# Fitting a nanobody to a strand and helix of a Pcc1-like protein

A site made of a β-strand beside a helix poses a mixed chemical problem. Backbone groups need hydrogen-bond partners in the proper geometry, nonpolar side chains need a complementary shape, and charges are costly to take out of water. The target here, the Pcc1-like subunit of the KEOPS complex from *Methanomicrobium* sp., presented such a site to a nanobody.

Target sequence: MKITGEISTQHTHPECVAKALDTDNMPYMKTAVRENTVVFTIESEKIRSVVATTDDYLMNLKIAQDMCEIEKDKKTAEKDRKHN

Starting nanobody: QVQLVESGGGLVQAGGSLRLACIASGRGFDKYDIAWFRQAPGKEREFVAAITPDYGVTYYGESVKGRFTISRDNAKNTVYLQMNRLKPEDTAVYFCAAELAGPGRNLEADDMSFWGQGTQVTVSS

In silico complex, binder last:
Amino acid sequence: MKITGEISTQHTHPECVAKALDTDNMPYMKTAVRENTVVFTIESEKIRSVVATTDDYLMNLKIAQDMCEIEKDKKTAEKDRKHN
Amino acid sequence: QVQLVESGGGLVQAGGSLRLACIASGRGFDKYDIAWFRQAPGKEREFVAAITPDYGVTYYGESVKGRFTISRDNAKNTVYLQMNRLKPEDTAVYFCAAELAGPGRNLEADDMSFWGQGTQVTVSS
């Protein structure tokens, strides 16, 4: 019996976040970007594996979002410096 | 710490729809994973679907994916299971269960601490 896990999250920089997650070519995991949404899906025959992998993904997602906000802040700060 | 009551079960013809509700009382509903399980007579209890309190991550068993949708309304302390395109094989007692969300979470029946009384769903052919 297979279990499917899914999460959809909203981001201001969804393509940055998806790229930073470095999703593998693993056939049981998929990450997709639709407008402002990053959608992650996973399936496995063991619910514990699905849950554990999804929890790892959420931790990495938080890191990726923080990194993508830092890149935007650097861009804004550089822009402000040039206006001086 | 949480009490669960299921509602919405009944008799329905194949191809029909039902919506189950798992209504929670007690404190901290917004911190619990909520799962639905089902058990037909003489069968093992089967995982159906689950939803987490943070990010609203959803999980589905293969037999119900695409037909059932789990959702959560924290304002009403309620989790819903929308069951569409019902089949006779969906006939079972449906239970909701809760476990405090957190690191190392597991949605297997043996790891769920709180259970409702169950509601019967019967799908006639």
């Amino acid at each position: 019996m297979k279990i499917t896990g899914e999460i959809s999250t909203q981001h201001t920089h969804p393509e940055c976040v998806a790229k930073a997650l470095d999703t593998d070519n693993m056939p049981y995991m998929k990450t997709a970007v639709r407008e402002n949404t990053v959608v992650f899906t996973i399936e496995s025959e063991k619910i514990r594996s699905v849950v554990a992998t999804t929890d790892d993904y959420l931790m990495n997602l938080k890191i990726a979002q923080d990194m993508c906000e830092i890149e935007k802040d650097k861009k804004t700060a550089e822009k402000d410096r040039k206006h001086n | 710490q949480v009490q669960l009551v299921e509602s919405g079960g009944g008799l329905v013809q194949a191809g029909g729809s039902l919506r189950l509700a798992c209504i929670a009382s007690g404190r901290g509903f917004d911190k619990y994973d909520i799962a639905w399980f089902r058990q037909a007579p003489g069968k093992e209890r089967e995982f159906v679907a689950a939803i987490t309190p943070d990010y609203g991550v959803t999980y589905y068993g293969e037999s119900v994916k695409g037909r059932f949708t789990i959702s959560r309304d924290n304002a009403k302390n309620t989790v819903y299971l929308q069951m569409n395109r019902l089949k006779p094989e969906d006939t079972a007692v449906y239970f909701c269960a809760a476990e405090l969300a957190g690191p190392g979470r597991n949605l297997e029946a043996d790891d769920m601490s709180f259970w409702g009384q169950g509601t019967q769903v019967t799908v006639s052919s």

The site comprised the target's first residues, M1 and K2, the strand from I3 to I7, and a helical face bearing I47, R48, V50, V51, T54, D55 and L58. The nanobody's CDR2 loop and adjoining framework ran along the strand, while side chains from CDR2 and CDR3 reached the helix.

Numbering is sequential along each chain, and residues below belong to the nanobody unless marked as the target's. Each design added script-chosen swaps to the current lead, the best design up to that point, and was compared with it. Nothing was measured: every structure was computed, and every effect on binding was a model's judgment of the predicted interface.

## Design 1: R105T

R105 in CDR3 lay against target V51 and formed a salt bridge with target D55. Swapping it for threonine was predicted to destabilize the complex, so the starting nanobody remained the current lead. The variant could not be placed reliably on the target. Threonine is short and neutral, and probably could replace neither arginine's reach nor its charge.

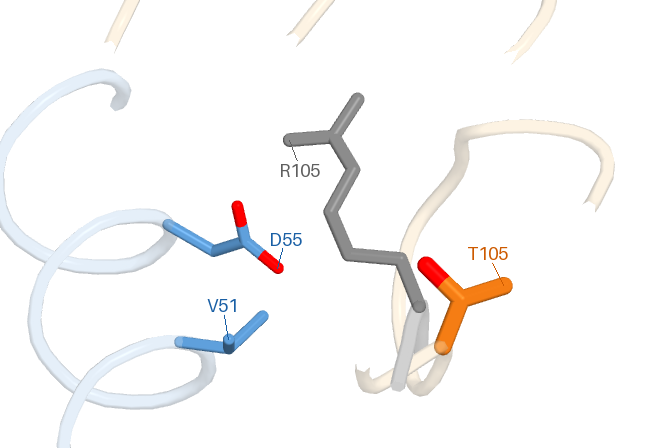
R105T beside target V51 and D55, with the old side chain in gray, the new one in orange and target residues in blue. Throughout, dashed lines are the polar contacts of just the one model drawn; the description keeps to bonds found in a majority of the models.

## Design 2: T58I and E108G

T58 in CDR2, whose backbone paired with that of target E6, became isoleucine. E108 in CDR3, which rested on target I47, became glycine. This design was predicted to bind more tightly and became the current lead.

I58 kept the backbone hydrogen bond, G108 only grazed target I47, and N106 gained a hydrogen bond to the backbone of target R48. Glycine may have helped by removing a charge from a nonpolar surface or letting CDR3 settle, while isoleucine suits an extended strand. Their separate contributions were not resolved.

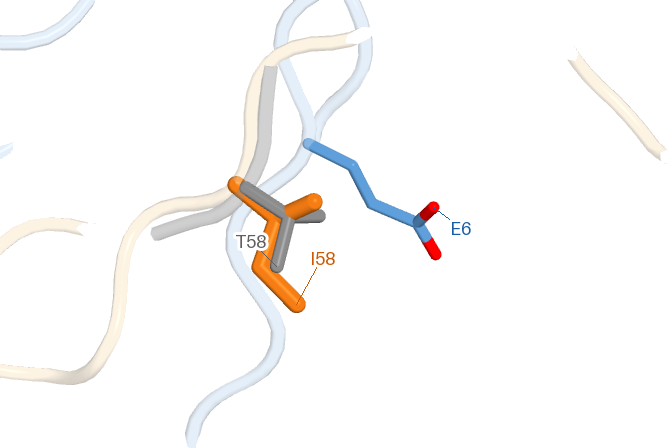
T58I beside target E6.

## Design 3: D54E

D54 in CDR2 had no consistent contact with the target. Lengthening it to glutamate was computed to be favorable, and the swap was carried forward. E54 made no lasting contact either, so the contacts did not explain the gain, although a longer-range electrostatic effect was possible.

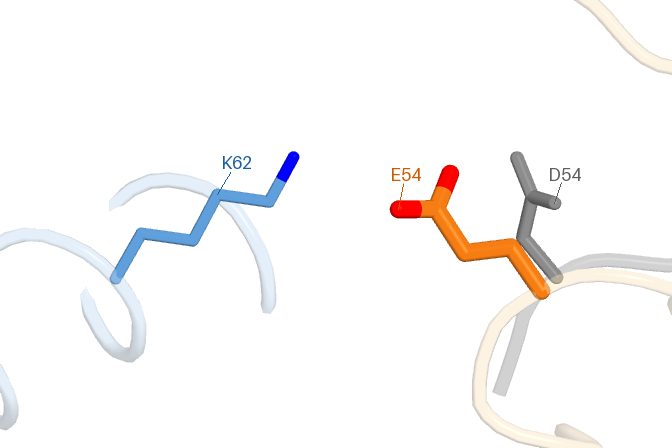
D54E shown with target K62.

## Design 4: L107R

L107 in CDR3, nestled against target I47 and V51, became arginine. The swap was expected to reduce affinity greatly and was discarded. No dependable bound arrangement emerged. A likely reason was that a charged group pays to shed its water and receives little in return from aliphatic neighbors.

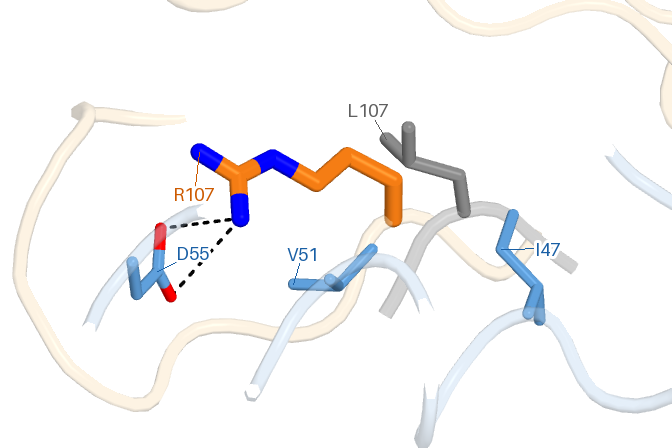
L107R with target I47, V51 and D55.

## Design 5: L107P

The same leucine, covering target I47 and V51, was next replaced by proline. This variant was predicted to bind far more weakly than the current lead, and its position on the target was uncertain. Proline is uncharged, but its ring reaches less far and restricts the backbone, which may have uncovered the patch or bent the loop.

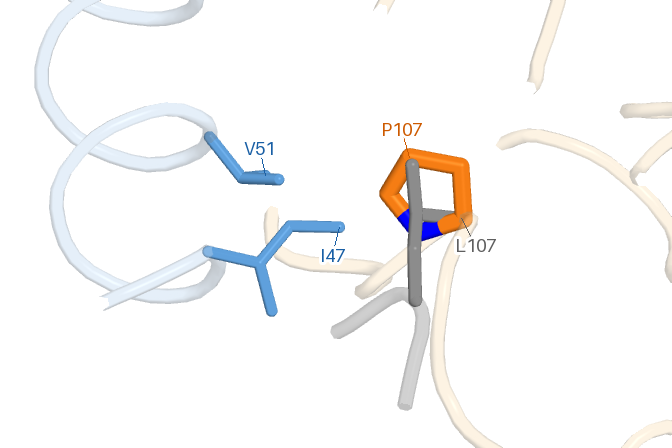
L107P with target I47 and V51.

## Design 6: A101S and G102K

A101 and G102 in CDR3, neither in regular contact with the target, became serine and lysine. Together they were predicted to stabilize the complex, and they joined T58I, E108G and D54E in the current lead. The new residues also lacked steady target partners. An effect on loop shape or overall charge was conceivable, but the contacts offered no explanation.

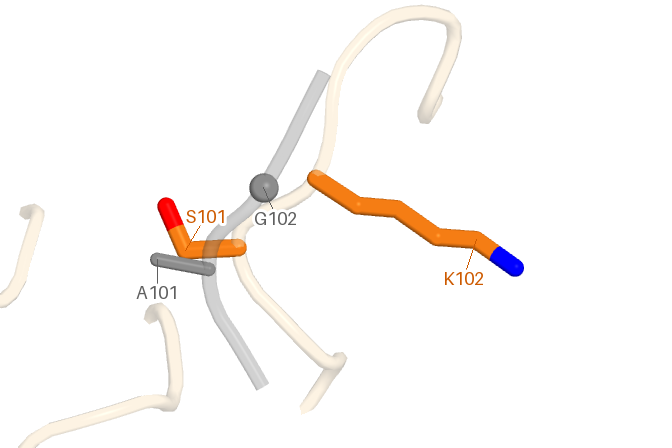
G102K and A101S, with no target residue near enough to draw.

## Design 7: G56S and R105Y

G56 in CDR2, which brushed target E6, became serine, while R105, the partner of target V51 and D55, became tyrosine. The pair was computed to be strongly unfavorable and was dropped. The model found no convincing way to seat this nanobody. Tyrosine cannot form a salt bridge, and serine may have strained a turn suited to glycine, so either swap could have been responsible.

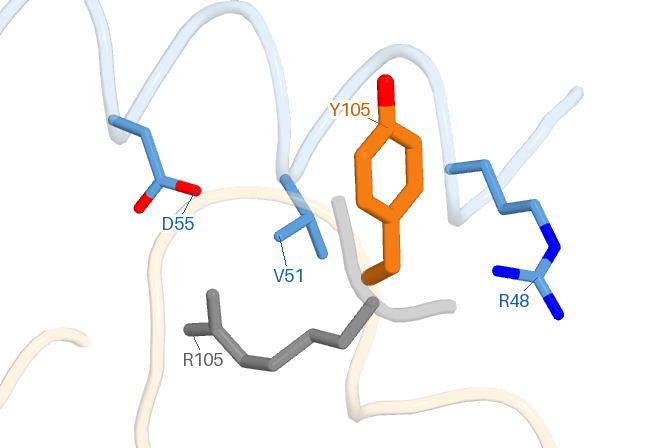
R105Y with target R48, V51 and D55.

## Design 8: V57L and I58T

V57 in CDR2, which sat against target I7 and T54, became leucine. I58, backbone-paired with target E6, reverted to threonine. The design was predicted to bind much more weakly, leaving the current lead in place.

L57 nevertheless touched the same residues, T58 kept the pairing and added a hydrogen bond to the backbone of target E6, and Y55 picked up target I7. These contacts did not account for the loss. Giving up valine's β-branched shape or isoleucine's nonpolar bulk may have mattered, and added contacts evidently did not guarantee a better prediction.

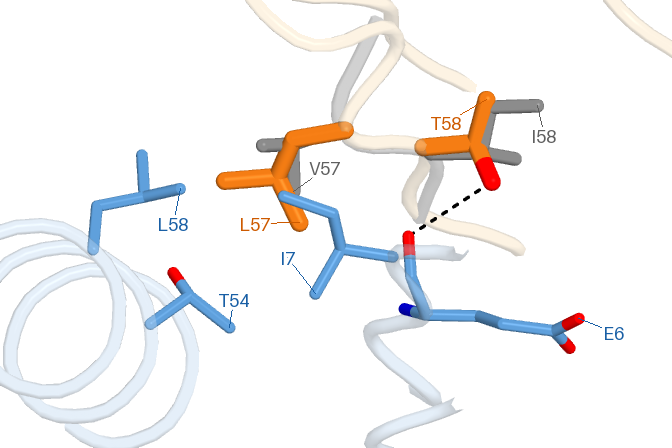
V57L and I58T with target E6, I7, T54 and L58.

## Design 9: I58T and R105T

Threonine replaced both I58, opposite the backbone of target E6, and R105, which met target V51 and D55. This was expected to reduce affinity sharply, and neither swap was kept. The binding geometry was unresolved. Loss of the salt bridge probably contributed, as in design 1, but the current lead had changed since then, so the larger drop could not simply be assigned to I58T.

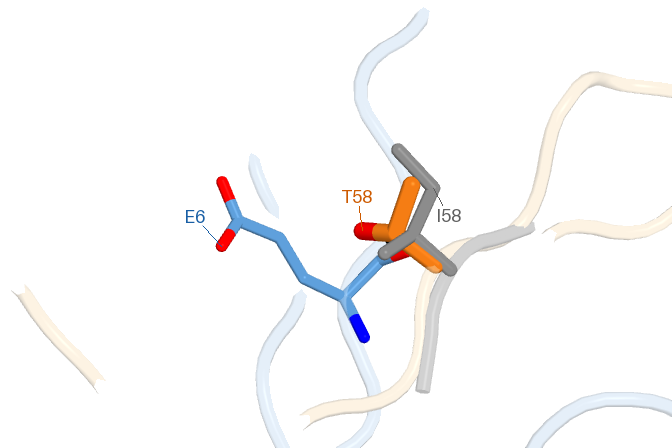
I58T beside target E6.

## Design 10: R105D and L107G

R105, in contact with target V51 and D55, became aspartate, and L107, on target I47 and V51, became glycine. The combination was predicted to destabilize the complex severely and was set aside. No trustworthy pose was obtained. In the earlier arrangement, aspartate would have faced a like charge and glycine would have left the nonpolar patch bare, both plausible penalties.

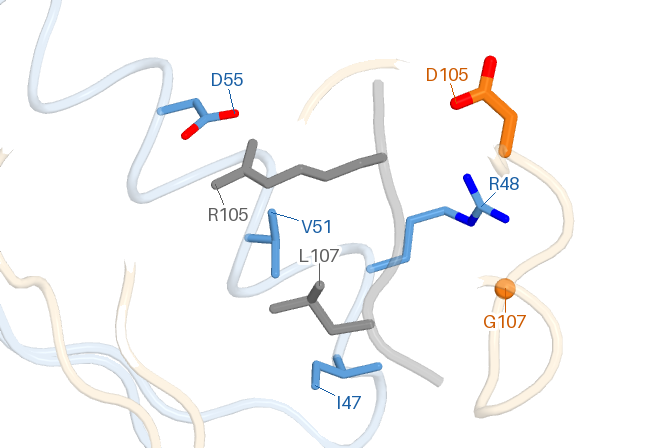
R105D and L107G laid onto the earlier design's pose, with target I47, R48, V51 and D55.

## Design 11: V57T and Y59Q

V57, against target I7 and T54, became threonine. Y59 in CDR2, which spanned target G5, V50, V51 and T54 and hydrogen-bonded to the last of these, became glutamine. The result was computed to be highly unfavorable, and the current lead stood. The variant had no well-defined placement. Both swaps put more polar groups where strand and helix met, which may have spoiled the packing there.

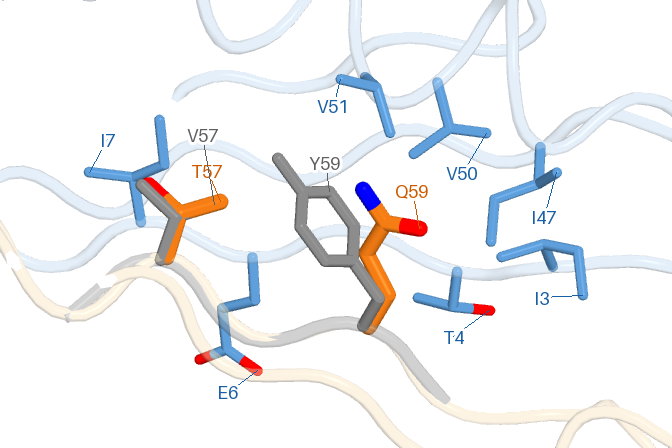
Y59Q and V57T laid onto the earlier design's pose, with target I3, T4, E6, I7, I47, V50 and V51.

## Design 12: Y55W and L107V

Y55 in CDR2, which leaned on target L58, grew to tryptophan, while L107, on target I47 and V51, shrank to valine. This design was predicted to bind far more weakly and was not retained. Its contacts could not be assigned with confidence. Both new residues were hydrophobic, suggesting a problem of fit: too much bulk at 55, too little reach at 107, or both.

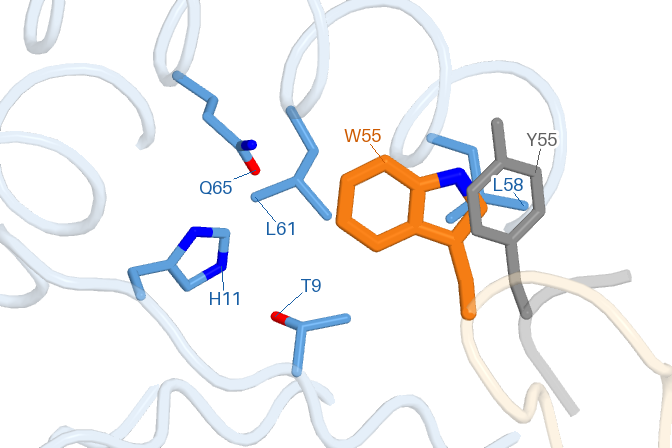
Y55W with target T9, H11, L58, L61 and Q65.

## Design 13: Y59Q

Y59, with its contacts to target G5, V50, V51 and T54, was now changed to glutamine alone. The swap was expected to reduce affinity greatly and was rejected. Again no reliable pose emerged. Y59Q was thus sufficient for a large predicted loss, though this did not clear V57T. Glutamine can hydrogen-bond, but it probably could not replace the ring's broad packing surface.

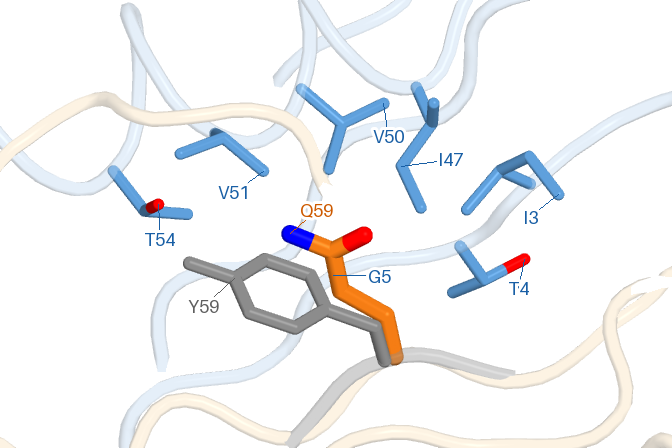
Y59Q laid onto the earlier design's pose, with target I3, T4, G5, I47, V50, V51 and T54.

## Design 14: Y55L and G108L

Leucine replaced both Y55, on target L58, and G108, which skimmed target I47. The pair was predicted to destabilize the complex, so the current lead was unchanged. L55 still met target L58, and L108 hardly engaged target I47 despite its size. V57 gained contact with target L58 and Y60 with target E6, but framework F47 lost target I47. This suggested a shift in seating, for which neither swap could be singled out.

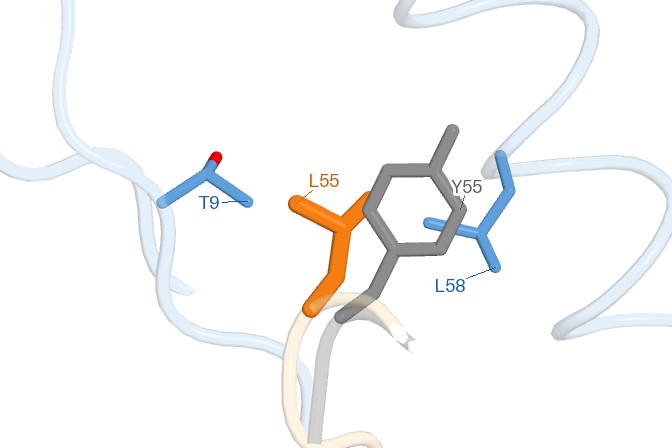
Y55L with target T9 and L58.

## Design 15: V57W and I58Q

V57, tucked against target I7 and T54, became tryptophan, and I58, paired with target E6, became glutamine. These swaps were computed to be very unfavorable and were abandoned. The model could not settle on a bound structure. Tryptophan may have crowded the space between strand and helix, and glutamine may have supported the extended backbone less well.

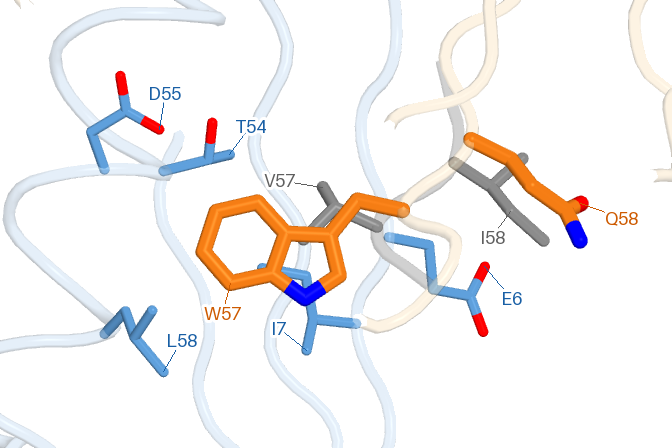
V57W and I58Q with target E6, I7, T54, D55 and L58.

## Design 16: Y55K

Y55, the neighbor of target L58, became lysine. The variant was predicted to bind much more weakly than the current lead. K55 left target L58 and made only glancing contact with target S8, while V57 lost its packing against target T54. A flexible, charged side chain seemed a poor cover for this nonpolar spot, and its departure may have loosened the adjoining loop.

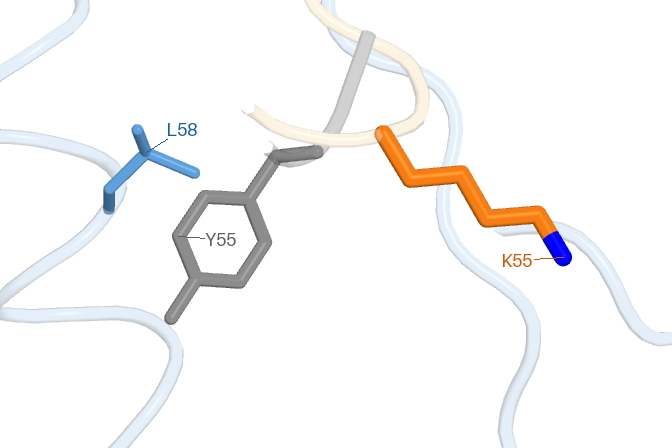
Y55K with target L58.

## Design 17: Y55F and Y59F

Phenylalanine replaced Y55, on target L58, and Y59, which covered target G5, V50, V51 and T54 and hydrogen-bonded to that threonine. Removing the hydroxyls was predicted to destabilize the complex greatly, and the swaps were not adopted. Both rings kept their packing partners, but the hydrogen bond to target T54 disappeared. That loss was a plausible cause, although a contribution from Y55F could not be excluded.

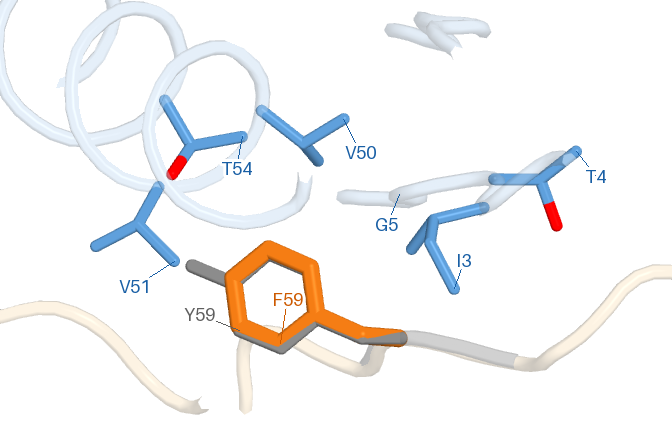
Y59F with target I3, T4, G5, V50, V51 and T54.

## What the predictions favored

The best design overall was design 6, carrying D54E, T58I, A101S, G102K and E108G. It was predicted to bind far more tightly than the starting nanobody.

Final sequence: QVQLVESGGGLVQAGGSLRLACIASGRGFDKYDIAWFRQAPGKEREFVAAITPEYGVIYYGESVKGRFTISRDNAKNTVYLQMNRLKPEDTAVYFCAAELSKPGRNLGADDMSFWGQGTQVTVSS

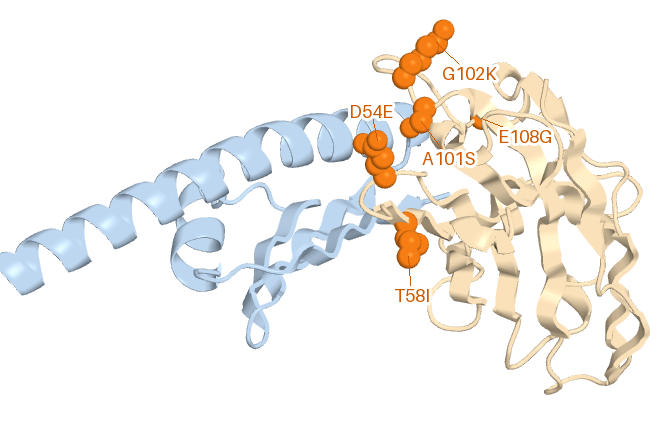
The whole final complex, with the target in pale blue, the nanobody in pale orange and side chains that differ from the start as orange spheres.

Along the strand, the favored design paired the backbones of I58, Y60 and E62 with target E6, T4 and K2, respectively. Framework E46, F47 and K65 added packing, though no framework position was varied. Between strand and helix, the predictions favored compact valine at 57 and tyrosine at 59, probably for both its ring and its hydroxyl. Isoleucine at 58 accompanied the best results, but neither 57 nor 58 was ever changed alone.

On the helix, they favored tyrosine at 55 against target L58, a long, positive arginine at 105 for target D55, and leucine at 107 over target I47 and V51. Glycine at 108 accompanied the hydrogen bond from N106 to target R48.

The changes to avoid were charge at 55 or 107, proline at 107, loss of the arginine at 105 and loss of the ring at 59. Paired swaps also cautioned against resizing 55, 57 or 107. The predicted gains came from peripheral side chains, with the backbone pairing, central nonpolar packing and salt bridge left intact.